# A nanobody against a Candolleomyces ricin B lectin domain

Let's begin with the surface our binder covers on this ricin B lectin domain-containing protein from Candolleomyces. It is a patchwork of loops and strands, with an aromatic ring, several aliphatic side chains, exposed backbone and charges of both signs.

Here is the target: MALVVGKKIITNVQHFNRVADLEGSAVNAPIIGFKRHGQANQIFNFEPTENTQVKISIRVGNQDVYVASVDPSAGAPLRGVDGGVFSLYTVHQRPGEVFKISIESGGRDLFWTLENDAEKTRVTLQPENGGANQLWAPEAV

And here is the starting nanobody: EVQLVESGGGVVQPGGSLRLSCVASRIDISFYIMAWYRQTPGNQRDWLATITRTGFTAYADSVKGRFTVSRDNAKNTVYLQMNSLRPEDTALYYCRDNRHDYWGQGTLVTVSS

Predicted complex (target, then binder):
Amino acid sequence: MALVVGKKIITNVQHFNRVADLEGSAVNAPIIGFKRHGQANQIFNFEPTENTQVKISIRVGNQDVYVASVDPSAGAPLRGVDGGVFSLYTVHQRPGEVFKISIESGGRDLFWTLENDAEKTRVTLQPENGGANQLWAPEAV
Amino acid sequence: EVQLVESGGGVVQPGGSLRLSCVASRIDISFYIMAWYRQTPGNQRDWLATITRTGFTAYADSVKGRFTVSRDNAKNTVYLQMNSLRPEDTALYYCRDNRHDYWGQGTLVTVSS
């Protein structure tokens, strides 16, 4: 099992002109799909934990914010939050280093999903759909 | 300026095959994710297939099992092998890289009996 570890820019495989992005590099902002520019708000640090799950952080100024979903449900947004709050994610690696990212809620897995390629479309949690809009291709930073 | 030139389109009967080519210039495609799209008149462009830098491929449900995307980085070229063509595959076909906001002229595929 290869863990996704370290700093990545992650591109949606279906909406391949969009990367995951903390909107406006702001605390409590949603994670969106945005054009790649490579600045800090597009660099997601995958931090392993003891449970083979990861915490995912983004640098905002002199602090790290963590991607969290407080009450995850279908359609829920992801946000970069401060104060030591985080969610634990499972990374499902596929051949060619492509992966899906999930969180468990109510006995079900919900996946990071980008529904379309409109600029600033929010990345949301959705049930597995078998589609490439839940696949992410990493670029090491 | 970046250019992507699509070719290989034509008229073919249902059940036939075509291979499309996308030749790039002024970029090195080995650094980019590449994708194919198609467009019918009056509609937005539909995503068909993506091929990552490492060769992972993904397909829209409408073409899965019939179309195959591939890349030849030495020739700076992406291909779309289209098999078992149907009348609904009639469209203008485009390729793209994931970093540049550029659309070429496309290559026309017509599937009719």

Numbering runs sequentially along each chain, not by an antibody scheme. One loop of the target offers Val13, Gln14 and Phe16, and others offer Arg36, Gly96 and Leu135. Its strands contribute Thr11, Val98 and Glu139.

Every structure and binding effect we discuss is computed rather than measured. Each replacement is in the nanobody, and each mutant is made from, and compared with, the best design so far.

## F31D

We start in CDR1, where Phe31 has no lasting contact with the target. Changing it to aspartate is predicted to boost binding. Asp31 makes no lasting contact either, so the interface offers no explanation, though an exposed position may simply suit a charged side chain. We carry F31D forward.

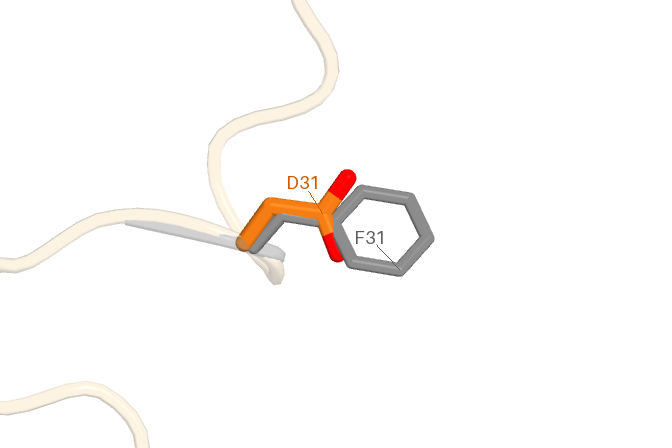
F31D has no target residue near enough to draw; in these close-ups the old side chain is gray, the new one orange and target residues blue. Dashes in these pictures mark polar contacts in a single prediction; the discussion ignores those that don't recur across predictions.

## I33L and R53D

Ile33 in CDR1 rests against the target's Thr11 and Phe16, while Arg53 in CDR2 hydrogen-bonds to the backbone of target Pro138. Together, the replacements are predicted to boost binding.

Leu33 keeps both partners, and Asp53 lets go of the target. Elsewhere in the binder, Thr50 reaches Phe16, Asn98 hydrogen-bonds to the Phe16 backbone, and Arg99 forms a salt bridge with Glu139. These gains probably outweigh the lost bond, but we cannot credit either replacement alone. Both stay.

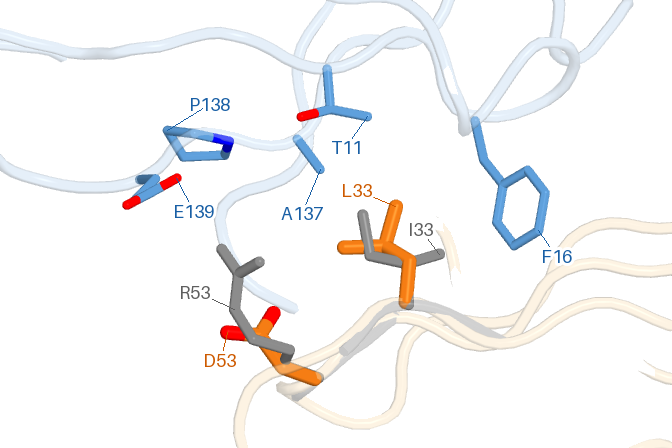
I33L and R53D with target Thr11, Phe16, Pro138 and Glu139.

## T50V

Thr50 in CDR2 touches the target's Val13 and Phe16 and hydrogen-bonds to the Val13 backbone. Valine, nearly the same shape, is predicted to diminish binding sharply.

Val50 still meets Val13, but the hydrogen bond and the Phe16 contact disappear, and Leu33 loses Thr11. The likely lesson is that the hydroxyl anchors this loop of the target, a job no methyl group can do. We keep threonine.

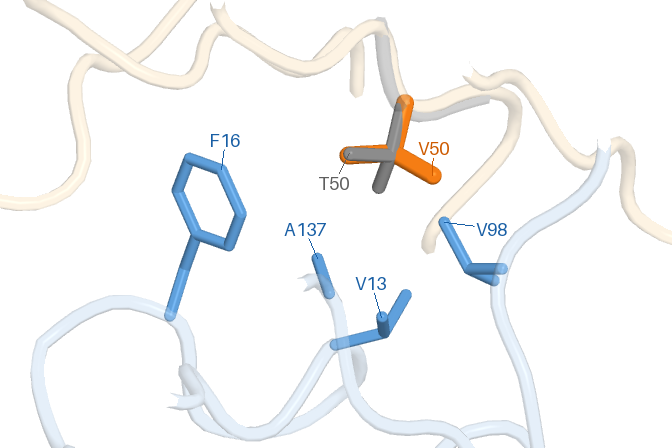
T50V near target Val13 and Phe16, with the old binder superimposed on the new pose.

## A58S and N98D

Ala58 in CDR2 grazes the target's Val13 and Ala132. Asn98 in CDR3 lies against Phe16 and bonds to its backbone. This mutant is predicted to diminish binding greatly, and we set it aside.

Ser58 adds only a faint touch of Leu135. Asp98 stays beside Phe16 without the hydrogen bond, and Thr50 loses that ring. A negative charge may sit poorly against an aromatic face, although the serine could share the blame.

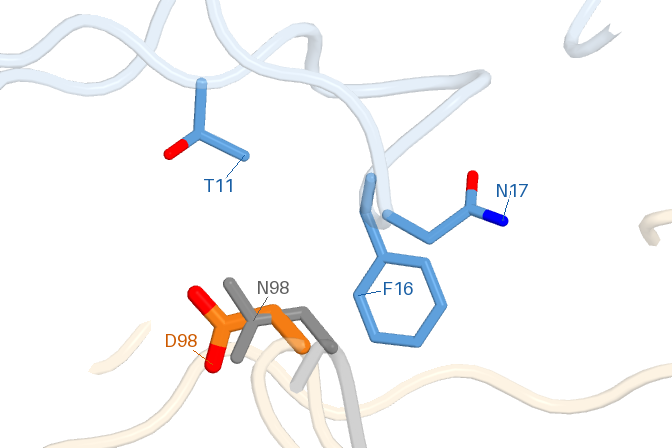
N98D with target Thr11, Phe16 and Asn17.

## N98M

Now Asn98, with the same ties to Phe16, changes alone to methionine. The replacement is predicted to diminish binding severely. The mutant cannot be placed reliably on the target, so we have no new contacts to read. Perhaps this spot needs a compact, neutral, polar side chain. Asn98 remains.

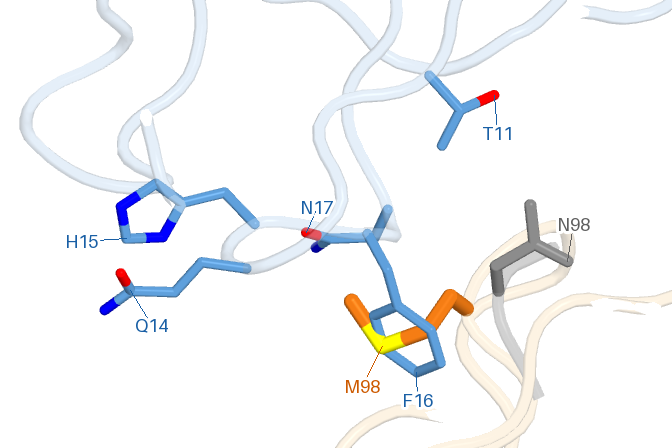
N98M overlaid on the earlier design's pose, near target Gln14, Phe16 and Asn17.

## F56N

Phe56 in CDR2 covers the target's Pro95, Val98 and Leu135. Putting asparagine here is predicted to diminish binding by a wide margin.

Asn56 merely brushes Gly96, and the nanobody settles differently. Its framework residues Tyr37 and Arg45 find hydrogen bonds to Val13 and Gln14, but Thr50 loses its own, Leu33 leaves Thr11, and Trp47 trades Gln14 for Val13. The ring's fit on a hydrophobic patch probably holds the binder in register, and we retain it.

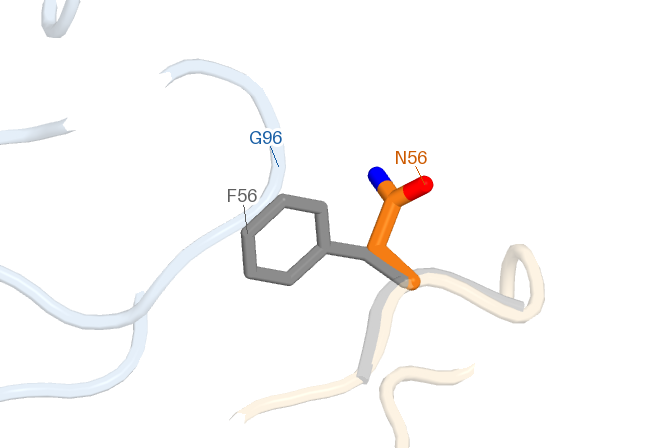
F56N beside target Gly96, with the old binder superimposed on the new pose.

## D97F

Asp97 in CDR3 only skims the target's Phe16. Phenylalanine in its place is predicted to diminish binding, so we drop it.

The new ring gets no better hold on Phe16, while Thr50 loses its contact there and Asn98 its backbone bond. The aspartate may act indirectly, by shaping CDR3.

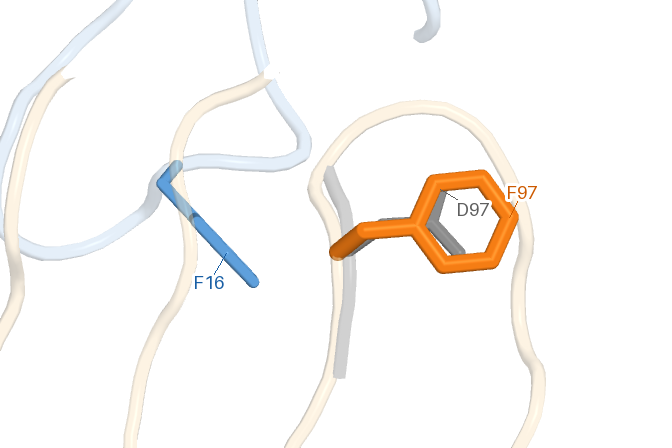
D97F next to target Phe16.

## F56S

We return to Phe56, on the target's Pro95, Val98 and Leu135, and try serine. A steep cost follows: it is predicted to diminish binding heavily.

Ser56 touches and hydrogen-bonds to target Glu97, but the binder moves much as it did with asparagine, gaining the same framework bonds and losing the Thr50 anchor. New polar contacts apparently cannot pay for uncovering the hydrophobic patch. Phe56 stays.

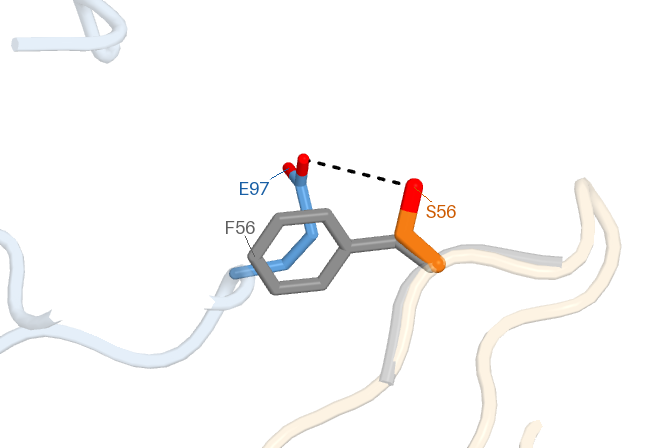
F56S beside target Glu97, with the old binder superimposed on the new pose.

## A35G

Ala35 in CDR1 presses its methyl group against the target's Phe16. Trimming it to glycine is predicted to boost binding.

Gly35 hardly reaches the ring, but the binder's framework Trp47 now does. Removing the methyl probably lets Phe16 settle against this larger partner. Notice that Asn98 loses its backbone hydrogen bond, so that bond is evidently dispensable here. This mutant becomes the best design so far.

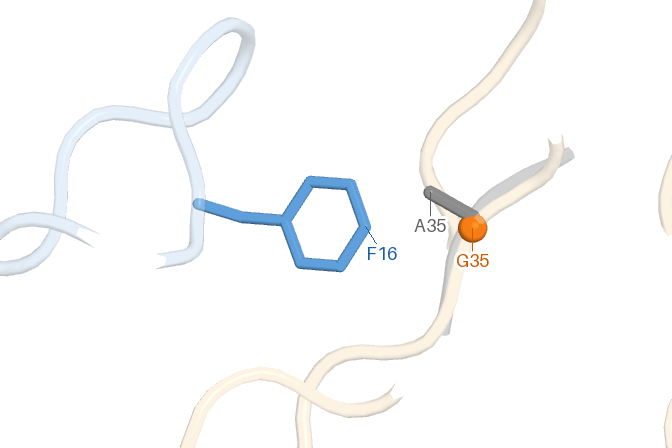
A35G with target Phe16.

## F56V and D97W

Phe56 now rests on the target's Val98 and Leu135, and Asp97 still skims Phe16. The double replacement is predicted to diminish binding substantially.

Val56 meets Gly96 and Val98 but falls short of Leu135. Trp97 remains marginal to Phe16, and Trp47 loses the ring. Both positions have already resisted change, so either could be responsible. We keep neither replacement.

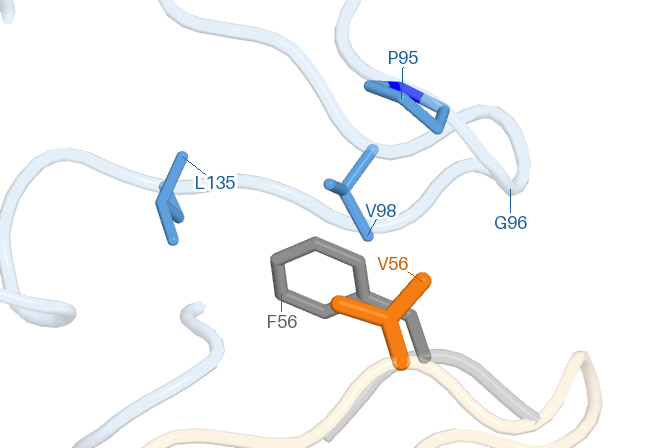
F56V with target Pro95, Gly96, Val98 and Leu135.

## D97N and R99S

Alongside Asp97, at the fringe of Phe16, we change Arg99. This CDR3 residue lies against the target's Arg36, despite their like charges, and forms the salt bridge with Glu139. The pair is predicted to diminish binding strongly and is discarded.

Asn97 still only grazes Phe16, while Ser99 has no persistent partner. Losing the salt bridge plausibly costs more than relieving the repulsion gains, though D97N may contribute.

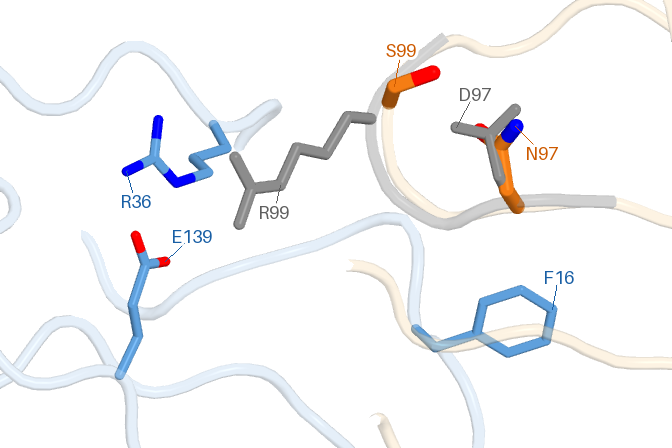
D97N and R99S with target Phe16, Arg36 and Glu139.

## L33V and F56V

Leu33 spans the target's Thr11 and Phe16, and Phe56 spans Val98 and Leu135. Shortening both to valine is predicted to diminish binding markedly.

Val33 keeps only Phe16, and Val56 again exchanges Leu135 for Gly96. Hydrophobic character without reach seems insufficient, but we cannot divide the loss between them. Both longer residues remain.

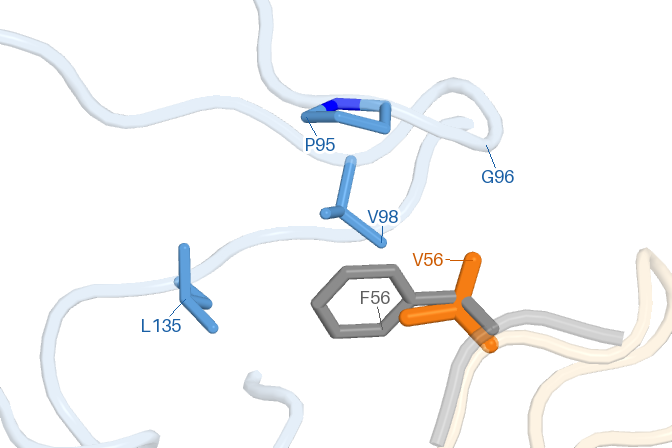
F56V in this mutant, with target Gly96, Val98 and Leu135.

## L33I and N98Y

Here Leu33, on the target's Thr11 and Phe16, reverts to isoleucine, and Asn98, also on Phe16, becomes tyrosine. The combination is predicted to diminish binding considerably, and we leave it behind.

Both new residues keep those partners, and Phe56 picks up Gly96, but Arg99 loses Arg36 and its salt bridge to Glu139. The bulky tyrosine may displace its neighbor. However, the starting design also had Ile33 and lacked that bridge, so the cause is unresolved.

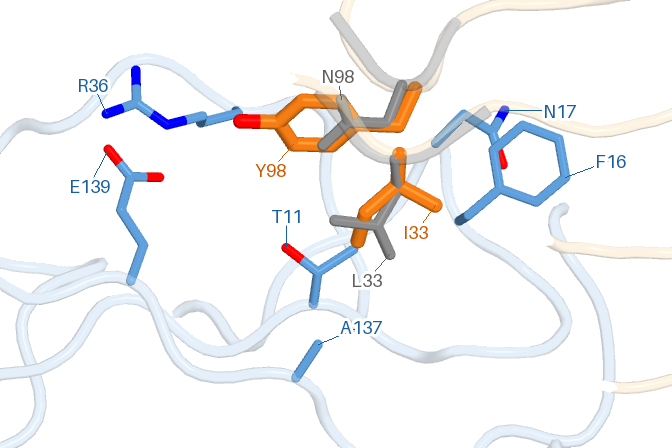
L33I and N98Y with target Thr11, Phe16, Arg36 and Glu139.

## H100S

His100 in CDR3 makes no consistent contact with the target. Serine is predicted to leave binding essentially unchanged. Ser100 is equally detached, which probably explains the tolerance, and a new salt bridge from binder Asp101 to target Lys35 brings no clear benefit. We stay with His100.

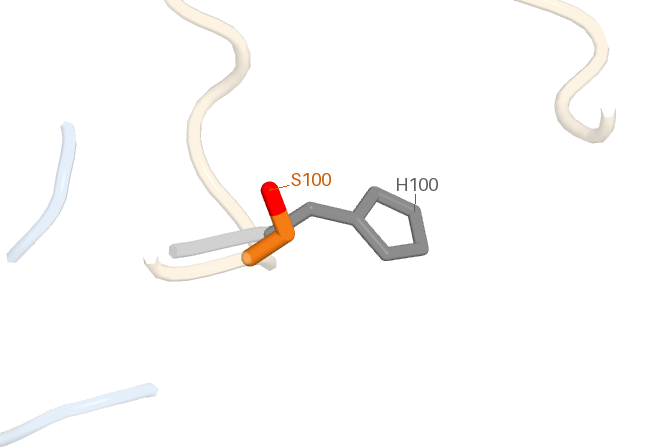
H100S, with no target residue close enough to draw.

## G35M and A58W

Gly35 lies just at the edge of the target's Phe16, and Ala58 lightly touches Val13 and Ala132. Enlarging both is predicted to diminish binding drastically.

No dependable arrangement of the complex emerges. Methionine could crowd the space for Phe16, tryptophan could obstruct the approach to Val13, or both. We keep the small residues.

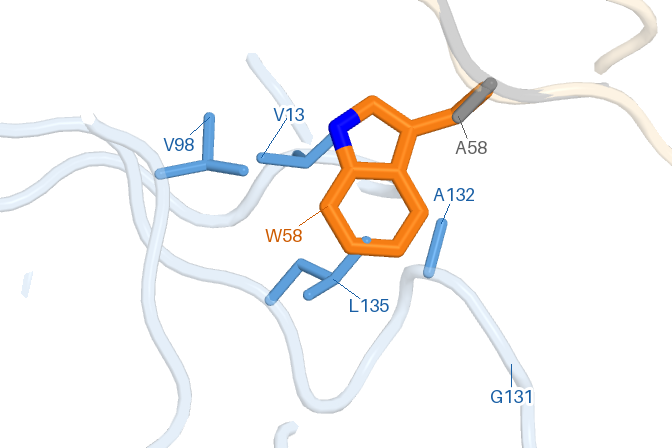
A58W overlaid on the earlier design's pose, near target Val13, Ala132 and Leu135.

## T52I and T54V

In CDR2, Thr52 brushes the target's Val98 and Ala137, and Thr54 hydrogen-bonds to the Gly96 backbone. Making both hydrophobic is predicted to diminish binding a great deal.

Ile52 makes only glancing contacts and Val54 disengages, although Phe56 gains Gly96. As at position 50, a missing hydroxyl is a plausible cause, but T54V is not tested alone. Both threonines stay.

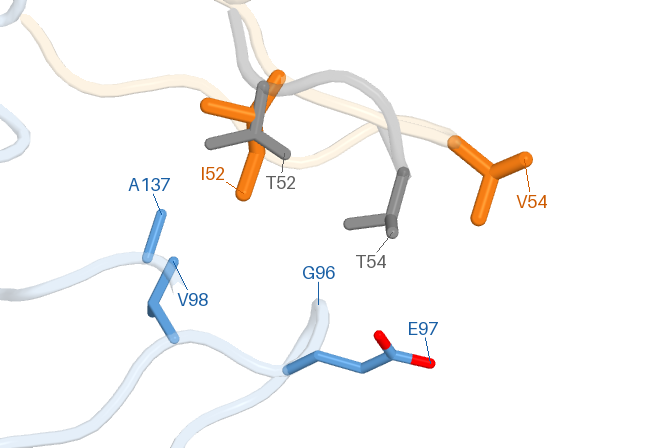
T52I and T54V with target Gly96, Val98 and Ala137.

## F56P

Phe56, lying over the target's Val98 and Leu135, becomes proline. This replacement is predicted to diminish binding sharply, and we decline it.

Like valine, Pro56 touches Gly96 and Val98 but misses Leu135. It is probably too short to cover the patch, and it may also strain the backbone.

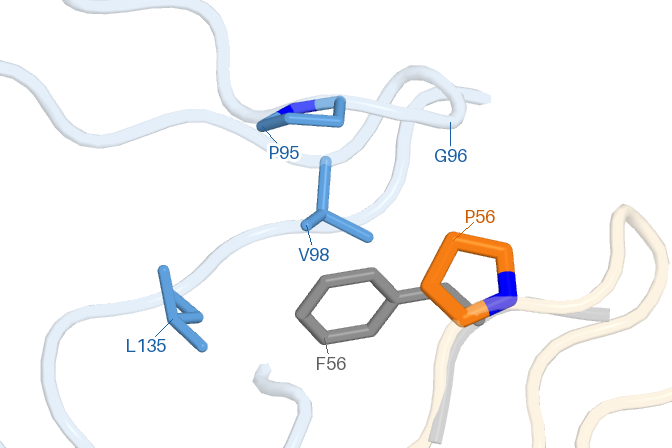
F56P with target Pro95, Gly96, Val98 and Leu135.

## What this target wants from a binder

The best design overall carries F31D, I33L, A35G and R53D. It is predicted to bind far better than the start, with a confidently modelled interface.

Its sequence is: EVQLVESGGGVVQPGGSLRLSCVASRIDISDYLMGWYRQTPGNQRDWLATITDTGFTAYADSVKGRFTVSRDNAKNTVYLQMNSLRPEDTALYYCRDNRHDYWGQGTLVTVSS

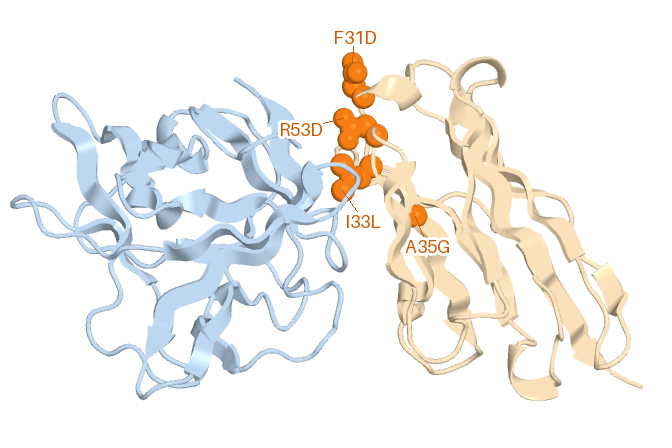
The final complex, with the target pale blue, the binder pale orange and side chains that differ from the start as orange spheres.

The predictions favor surrounding the target's Phe16 with the binder's Leu33, Tyr37, Trp47, Thr50, Arg96 and Asn98, with glycine at 35 leaving room. They favor a large hydrophobic ring at 56, reaching both Val98 and Leu135, and a hydroxyl at 50 for the Val13 backbone. Asparagine is preferred at 98, and aspartate at 97 despite its slight contact.

Evidence from paired replacements also supports a hydroxyl at 54 for the Gly96 backbone, a long positive side chain at 99 for Glu139, and enough length at 33 to reach Thr11. Aspartate is accommodated at 31 and 53, which lack lasting target contacts.

The models argue against shrinking Phe56, removing those hydroxyls, or adding bulk at 35, 58, 97 or 98. Above all, they favor preserving the fit around Phe16 and over the hydrophobic patch, even when a replacement offers new hydrogen bonds elsewhere.